Client: My target is an Hpt domain-containing protein from Treponema sp.: MTISDAIQKLMPKPEETLERFSGNQEFLEMFVRKFPEDETIPAVREACQGDDWQKILAAVHTLKGTSGNFGFEALFNACSTVVTAIRAQDYDGARANIPNVLSELDTVCNILAQVE

The starting nanobody, numbered sequentially along its chain, is: EVQLQASGGGLVQAGGSLRLSCAASGRTSSIYITAWFRQAPGKEREFVTAILRKDGDTSYTDSVKGRFTISRDNAKNTVYLEMNSLKPEDTAVYYCATADTMFSGIGLQYSSYDYWGQGTQVTVSS

Computed backbone of the complex, before any changes:
Amino acid sequence: MTISDAIQKLMPKPEETLERFSGNQEFLEMFVRKFPEDETIPAVREACQGDDWQKILAAVHTLKGTSGNFGFEALFNACSTVVTAIRAQDYDGARANIPNVLSELDTVCNILAQVE
Amino acid sequence: EVQLQASGGGLVQAGGSLRLSCAASGRTSSIYITAWFRQAPGKEREFVTAILRKDGDTSYTDSVKGRFTISRDNAKNTVYLEMNSLKPEDTAVYYCATADTMFSGIGLQYSSYDYWGQGTQVTVSS
Repeated sequence: MTISDAIQKLMPKPEETLERFSGNQEFLEMFVRKFPEDETIPAVREACQGDDWQKILAAVHTLKGTSGNFGFEALFNACSTVVTAIRAQDYDGARANIPNVLSELDTVCNILAQVE
Repeated sequence: EVQLQASGGGLVQAGGSLRLSCAASGRTSSIYITAWFRQAPGKEREFVTAILRKDGDTSYTDSVKGRFTISRDNAKNTVYLEMNSLKPEDTAVYYCATADTMFSGIGLQYSSYDYWGQGTQVTVSS
């Protein structure tokens, strides 16, 4: 698929995302292509396999920020739920919602893997 | 943890050229992206160009495409901005900035960058 097709699938409000990139479409597309390669992704997958809640919080909070900048709303919301749960010391709720983070992350990465 | 030194500004006639340098020290291997911004009198800082440390991919604001070239020398931890065919509208204080991660450096807005050099003045006379 084209990068434009992937953006339409992943970003409900692509014009708002483009504004965060100062209207620079070339730069937005460059970073979108690099998202699956970002260090955050293996860090989240590794941290979420364990029970170190500070490590999980740090990794998922970083992924929340990156997904928010790109406007990956489903992934952003999944990360938000886990971050909120950890900060409230609701570790059972956080654990219950980690699969949704991983599933939404996989969806983004799989779509971007089909670009060109 | 990253310190940046911008240099190479000066006074030049329209149509002239300048080369700016942004030398980085400290935790330079953590740098993900280096960008140049500029601030003309009475305006906010605006994005000019950026380069990724790892693969050297670049982007430019439309008004400088074809005239400005950003490059990097990772061995010297230095990023360069070659400015050719300068116009009076290019007159500004030029700042370099870096960010360590995609989270920090994704935006092209001033607030998306973590570390800033002191500016270097570029003045283009007509």

Consultant: Every structure and binding effect here is a computed prediction rather than a measurement.

Client: The first design mutates the binder's CDR3: valine in place of Met102, tyrosine in place of Gly107 and glutamate in place of Gln109. Met102 lies against the target's Phe31, Lys34, Phe35, Asp38 and Phe70; the others graze its Arg20. Is this a poorer binder?

Consultant: Yes, it is predicted to be poorer, with no reliable binding arrangement. Shorter valine may leave the aromatic patch uncovered, though any of the three could be responsible.

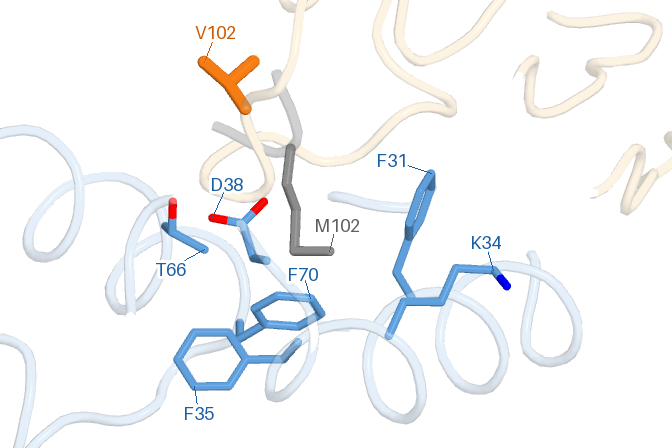
Valine in place of Met102, overlaid on the earlier pose near Phe31, Phe35 and Phe70, with old side chains gray, new ones orange and target residues blue. Here and below, any dashes link polar atoms that lie close in one sampled model; the description keeps to bonds found in a majority of the models.

Client: What happens with isoleucine in place of Tyr32, phenylalanine in place of Ile106 and tyrosine in place of Leu108? Tyr32, in CDR1, touches the target's Phe31; the two CDR3 residues share its Phe21.

Consultant: Predicted binding weakens, and the fit becomes uncertain. Two new rings may crowd Phe21.

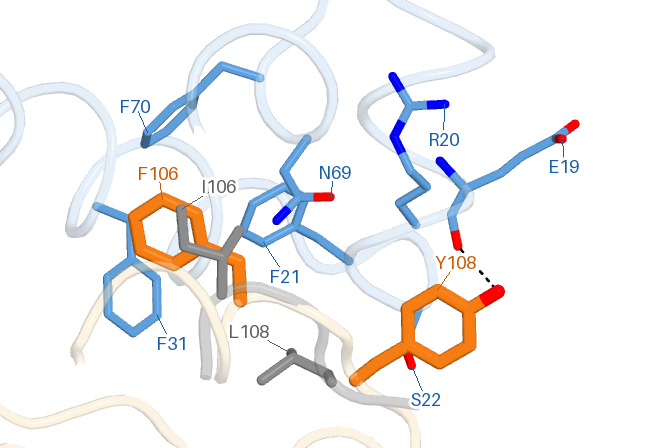
Phenylalanine in place of Ile106 and tyrosine in place of Leu108, near the target's Phe21 and Phe31.

Client: Consider serine in place of Thr58, glycine in place of Met102 and leucine in place of Phe103. Thr58, in CDR2, skims the target's Glu26 and Met30, Met102 covers the aromatic patch, and Phe103 meets the target's Gly65 and Asn69. My colleague expects poorer binding. Do you agree?

Consultant: No, it is predicted to bind more strongly, becoming the best design so far. Gly102 makes no lasting contact, but Leu103 takes over the target's Phe31, Phe35, Asp38 and Phe70, keeping the backbone hydrogen bond to Asn69. The binder's Ile106 also bonds to Asn69 through its backbone. Glycine may let the loop settle with leucine on the patch, though no mutation is isolated.

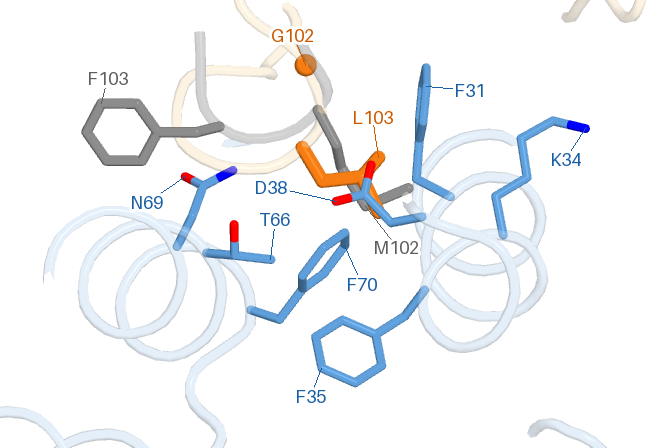
Leucine in place of Phe103 and glycine in place of Met102, near the target's Phe31, Phe35 and Phe70.

Client: Could arginine in place of both Asp55 and Ser59, with aspartate in place of Ser58, weaken the interaction? In CDR2, Asp55 forms a salt bridge with the target's Lys34, Ser59 touches its Phe27, and Ser58 makes only glancing contact.

Consultant: Yes, it likely weakens it greatly, leaving no credible pose. Arginine at 55 would turn attraction to Lys34 into repulsion.

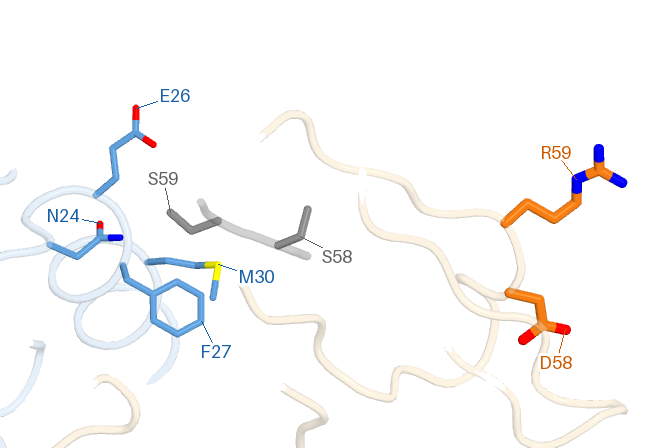
Arginine in place of Ser59 and aspartate in place of Ser58, overlaid on the earlier pose near the target's Glu26 and Phe27.

Client: Predict the outcome of alanine in place of Asp55, lysine in place of Asp57 and glycine in place of Ser104. Both aspartates pair with the target's Lys34; Ser104, in CDR3, meets its Gly65 and Thr66.

Consultant: Complex formation is predicted to be strongly disfavoured, with no settled pose. Lys34 would lose both acidic partners and face another positive charge.

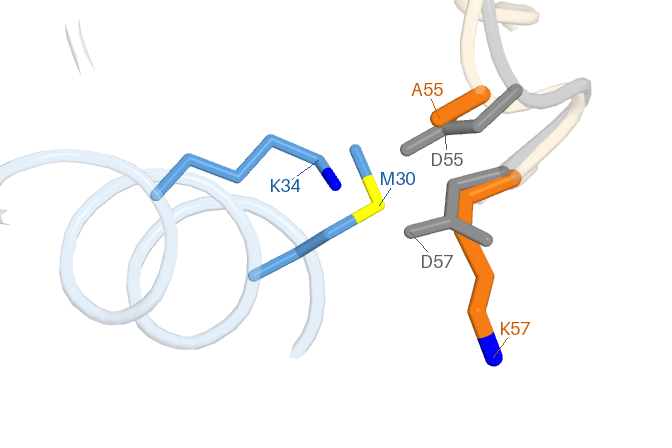
Lysine in place of Asp57 and alanine in place of Asp55, overlaid on the earlier pose near the target's Met30 and Lys34.

Client: How does tyrosine in place of Gln109 compare in affinity with the best design so far? The glutamine hydrogen-bonds to the backbone of the target's Glu19 and rests against Arg20.

Consultant: It falls short in the prediction, and its placement is uncertain. A rigid ring probably cannot reproduce the flexible amide's bond.

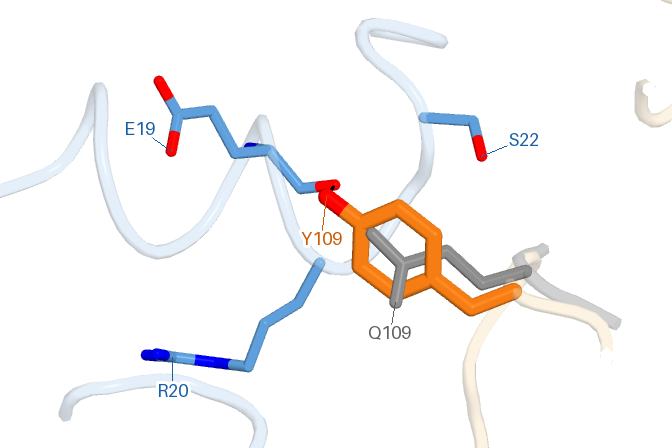
Tyrosine in place of Gln109, near the target's Glu19 and Arg20.

Client: Is the binder poorer with leucine in place of both Ile33 and Gln109, plus glycine in place of Ser112? Ile33, in CDR1, touches the target's Phe27, Gln109 bonds to its Glu19, and Ser112 has no regular partner.

Consultant: Yes, poorer by prediction, without a dependable pose. Leucine's side chain cannot hydrogen-bond, which may again matter at 109.

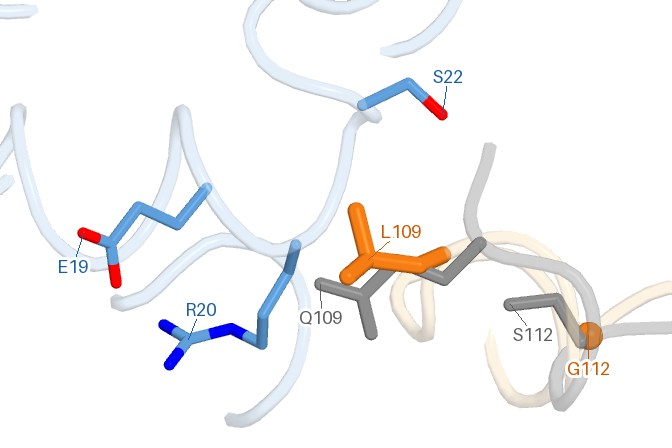
Leucine in place of Gln109 and glycine in place of Ser112, near the target's Glu19 and Arg20.

Client: What happens with just asparagine in place of Asp57, which touches the target's Met30 and pairs with its Lys34?

Consultant: Binding is expected to weaken, and no clear pose emerges. Asparagine keeps roughly the shape but drops the charge, suggesting that the salt bridge itself matters.

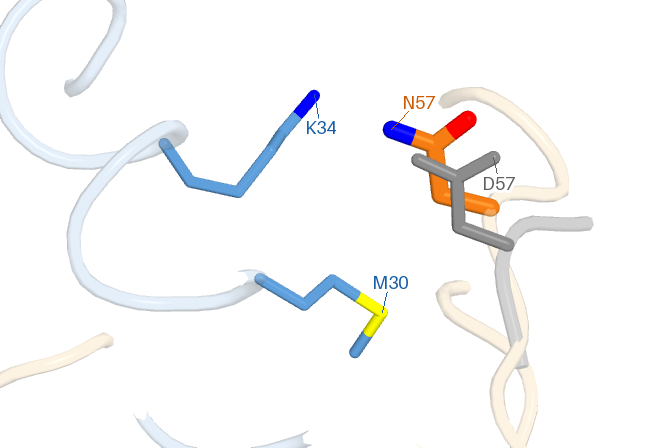
Asparagine in place of Asp57, near the target's Met30 and Lys34.

Client: My colleague expects poorer binding from histidine in place of Ala50, asparagine in place of Asp57 and arginine in place of Leu108. Ala50, in CDR2, and Leu108 both touch the target's Phe27, while Asp57 pairs with its Lys34. Your opinion?

Consultant: The prediction agrees: far weaker, with no convincing pose. Beyond the lost salt bridge, larger polar side chains probably suit Phe27 badly.

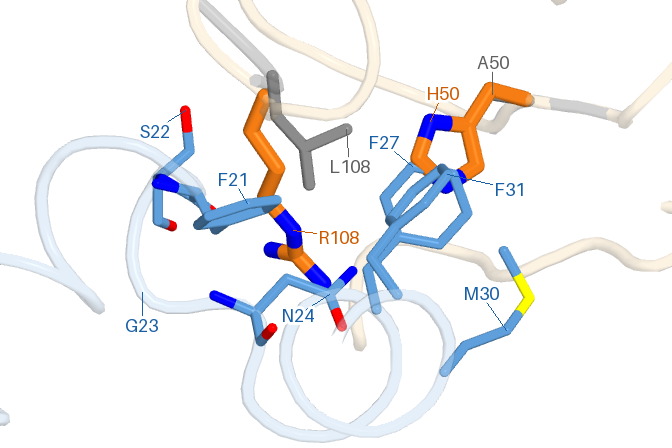
Arginine in place of Leu108 and histidine in place of Ala50, overlaid on the earlier pose near the target's Phe21 and Phe27.

Client: Could glutamate in place of Tyr32, isoleucine in place of Leu52 and leucine in place of Ser58 weaken binding? Tyr32 and CDR2's Leu52 both contact the target's Phe31; Ser58 brushes its Phe27 and Met30.

Consultant: Yes, it likely weakens it sharply, and the pose is unresolved. Putting a charge against nonpolar Phe31 is one plausible cause.

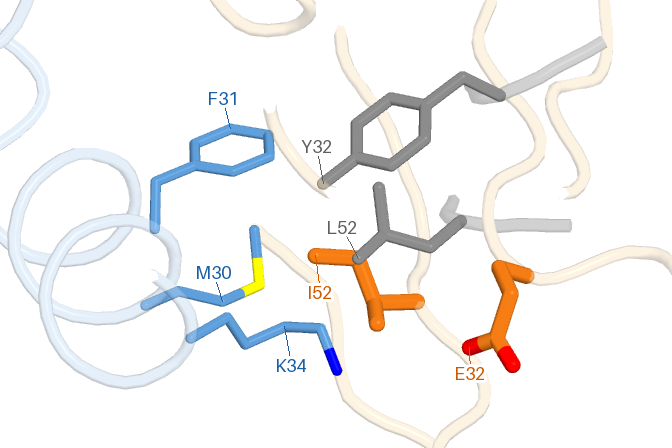
Isoleucine in place of Leu52 and glutamate in place of Tyr32, near the target's Met30, Phe31 and Lys34.

Client: Predict the effect of tyrosine in place of Leu103 and methionine in place of Gly107. Leu103 covers the target's aromatic patch; Gly107 grazes its Arg20 and Phe21.

Consultant: The modelled complex is heavily disfavoured, with no trustworthy arrangement. Both mutations add bulk that the loop may be unable to accommodate.

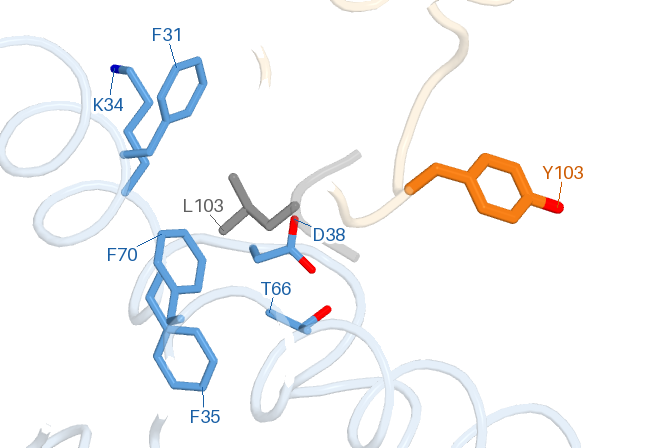
Tyrosine in place of Leu103, overlaid on the earlier pose near the target's Phe31, Phe35 and Phe70.

Client: How does isoleucine in place of Leu108 compare? The leucine contacts the target's Phe21, Asn24 and Phe27, and its backbone bonds to Arg20 and Ser22.

Consultant: Its predicted affinity falls short. Isoleucine still reaches Phe21 and Phe27 but loses both hydrogen bonds, while the binder's Ile106 and Gln109 lose theirs to the target's Asn69 and Glu19. Branching next to the backbone may displace the loop.

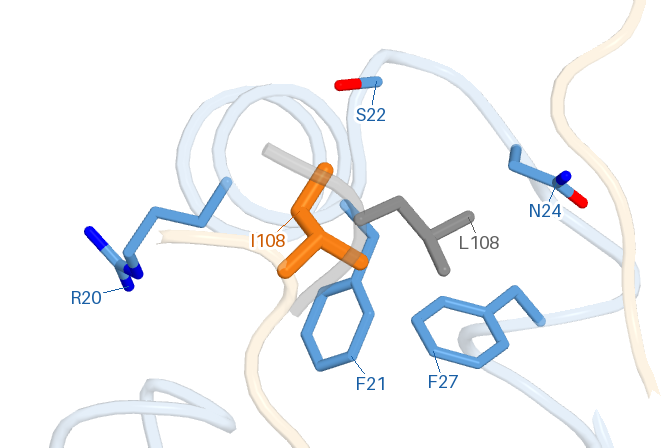
Isoleucine in place of Leu108, near the target's Arg20, Phe21, Ser22 and Phe27.

Client: Is the binder poorer with leucine in place of Asp57, arginine in place of Gly107 and phenylalanine in place of Leu108? Asp57 pairs with the target's Lys34; the others adjoin its Arg20 and Phe21.

Consultant: Yes, much poorer in the prediction, with no secure pose. A salt bridge disappears, and the new arginine may repel Arg20.

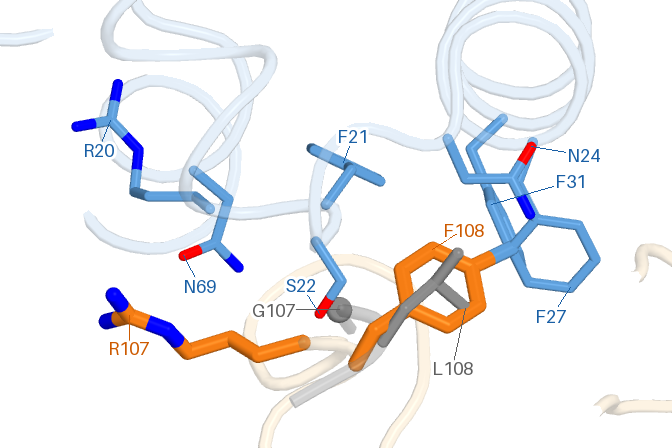
Phenylalanine in place of Leu108 and arginine in place of Gly107, near the target's Arg20, Phe21 and Phe27.

Client: What happens with tyrosine in place of both Asp55 and Ile106, plus glutamine in place of Leu103? Asp55 pairs with the target's Lys34; the other two share its Phe31 and Asn69.

Consultant: Computed binding drops steeply, and the pose is in doubt. Lost charge, a polar group on the aromatic patch and crowding at 106 could all contribute.

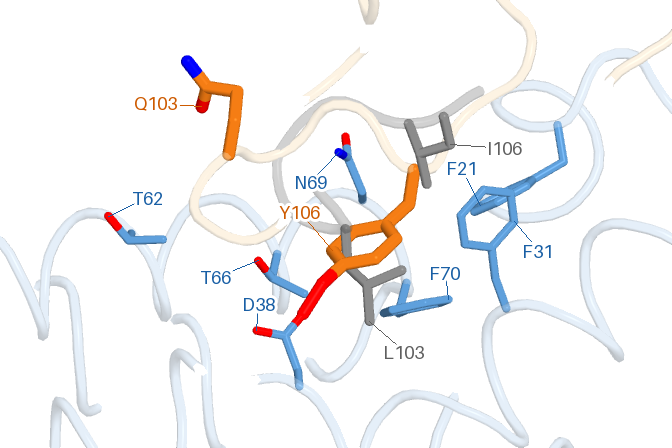
Tyrosine in place of Ile106 and glutamine in place of Leu103, near the target's Phe21, Phe31 and Phe70.

Client: My colleague thinks valine in place of Ile106 binds more poorly. The isoleucine touches the target's Phe21 and Phe31, and its backbone bonds to Asn69. Is that so?

Consultant: No, predicted binding is stronger, making this the best design so far. The contacts are unchanged, so they do not explain the gain; perhaps the smaller side chain fits more easily.

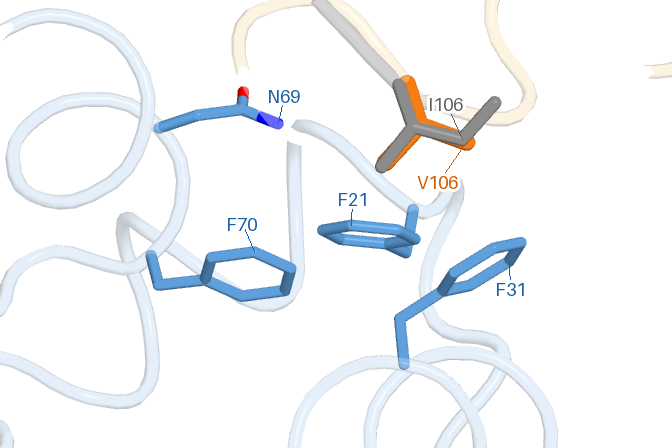
Valine in place of Ile106, near the target's Phe21, Phe31 and Asn69.

Client: Could valine in place of Leu52, glutamate in place of Ser104 and serine in place of Gly107 weaken the interaction? Leu52 touches the target's Phe31 and Lys34, Ser104 its Gly65, and Gly107 skims its Arg20 and Phe21.

Consultant: Unlikely; it should strengthen it, and all three carry forward. Val52 keeps only Phe31, but Glu104 adds contact and a backbone hydrogen bond with the target's Thr66, and Ser107 bonds to the backbone of its Arg20. These bonds may steady CDR3, though the credit cannot be divided.

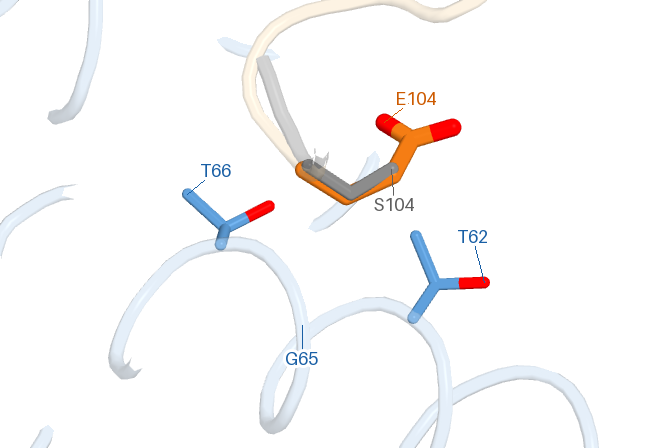
Glutamate in place of Ser104, near the target's Gly65 and Thr66.

Client: Predict the outcome of serine in place of Ala99 and aspartate in place of Ser111, two CDR3 residues without persistent target contacts.

Consultant: Complex formation is predicted to be favoured, so both stay. Neither gains a target partner; any benefit may be indirect, through loop shape or charge.

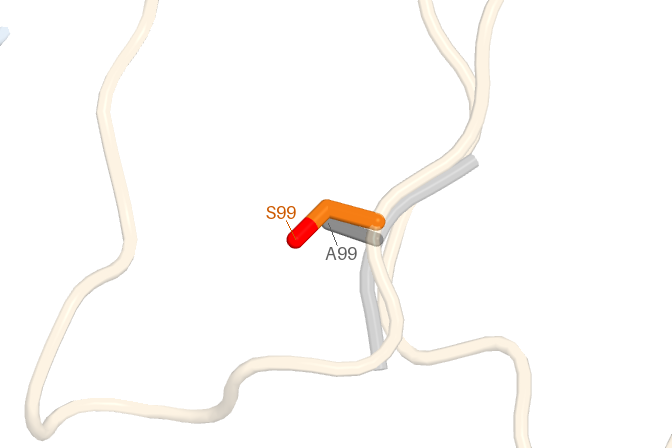
Serine in place of Ala99, with no target residue close enough to draw.

Client: Which design is best overall?

Consultant: That last one, predicted to bind far better than the start, with a confidently modelled interface: EVQLQASGGGLVQAGGSLRLSCAASGRTSSIYITAWFRQAPGKEREFVTAIVRKDGDSSYTDSVKGRFTISRDNAKNTVYLEMNSLKPEDTAVYYCATSDTGLEGVSLQYDSYDYWGQGTQVTVSS

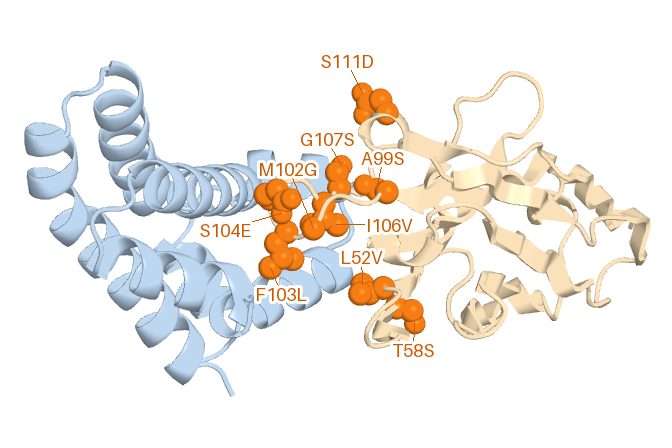
The final complex, with the target pale blue, the binder pale orange and side chains that differ from the start as orange spheres.

Client: What does this target want from a binder?

Consultant: The predictions favour nonpolar cover for its exposed phenylalanines, mostly from modestly sized side chains. The binder's Leu103, following Gly102, covers Phe31 and Phe70; Val106 meets Phe21 and Phe31; Leu108 spans Phe21 and Phe27. Its Tyr32, Ile33 and Val52 add cover on Phe31, and Phe47 and Ala50 on Phe27.

Around that core, they favour acidic binder residues at 55 and 57 facing the target's Lys34, Ser107 and Gln109 bonding to the target's backbone, and a CDR3 backbone positioned to bond with the target's Arg20, Ser22, Thr66 and Asn69.

They disfavour removing the charge at 57, isoleucine at 108 and tyrosine at 109. On less direct evidence, from combined mutations, also avoid positive charges facing Lys34, aromatic rings at 103, 106 or 108, and bulk at 107.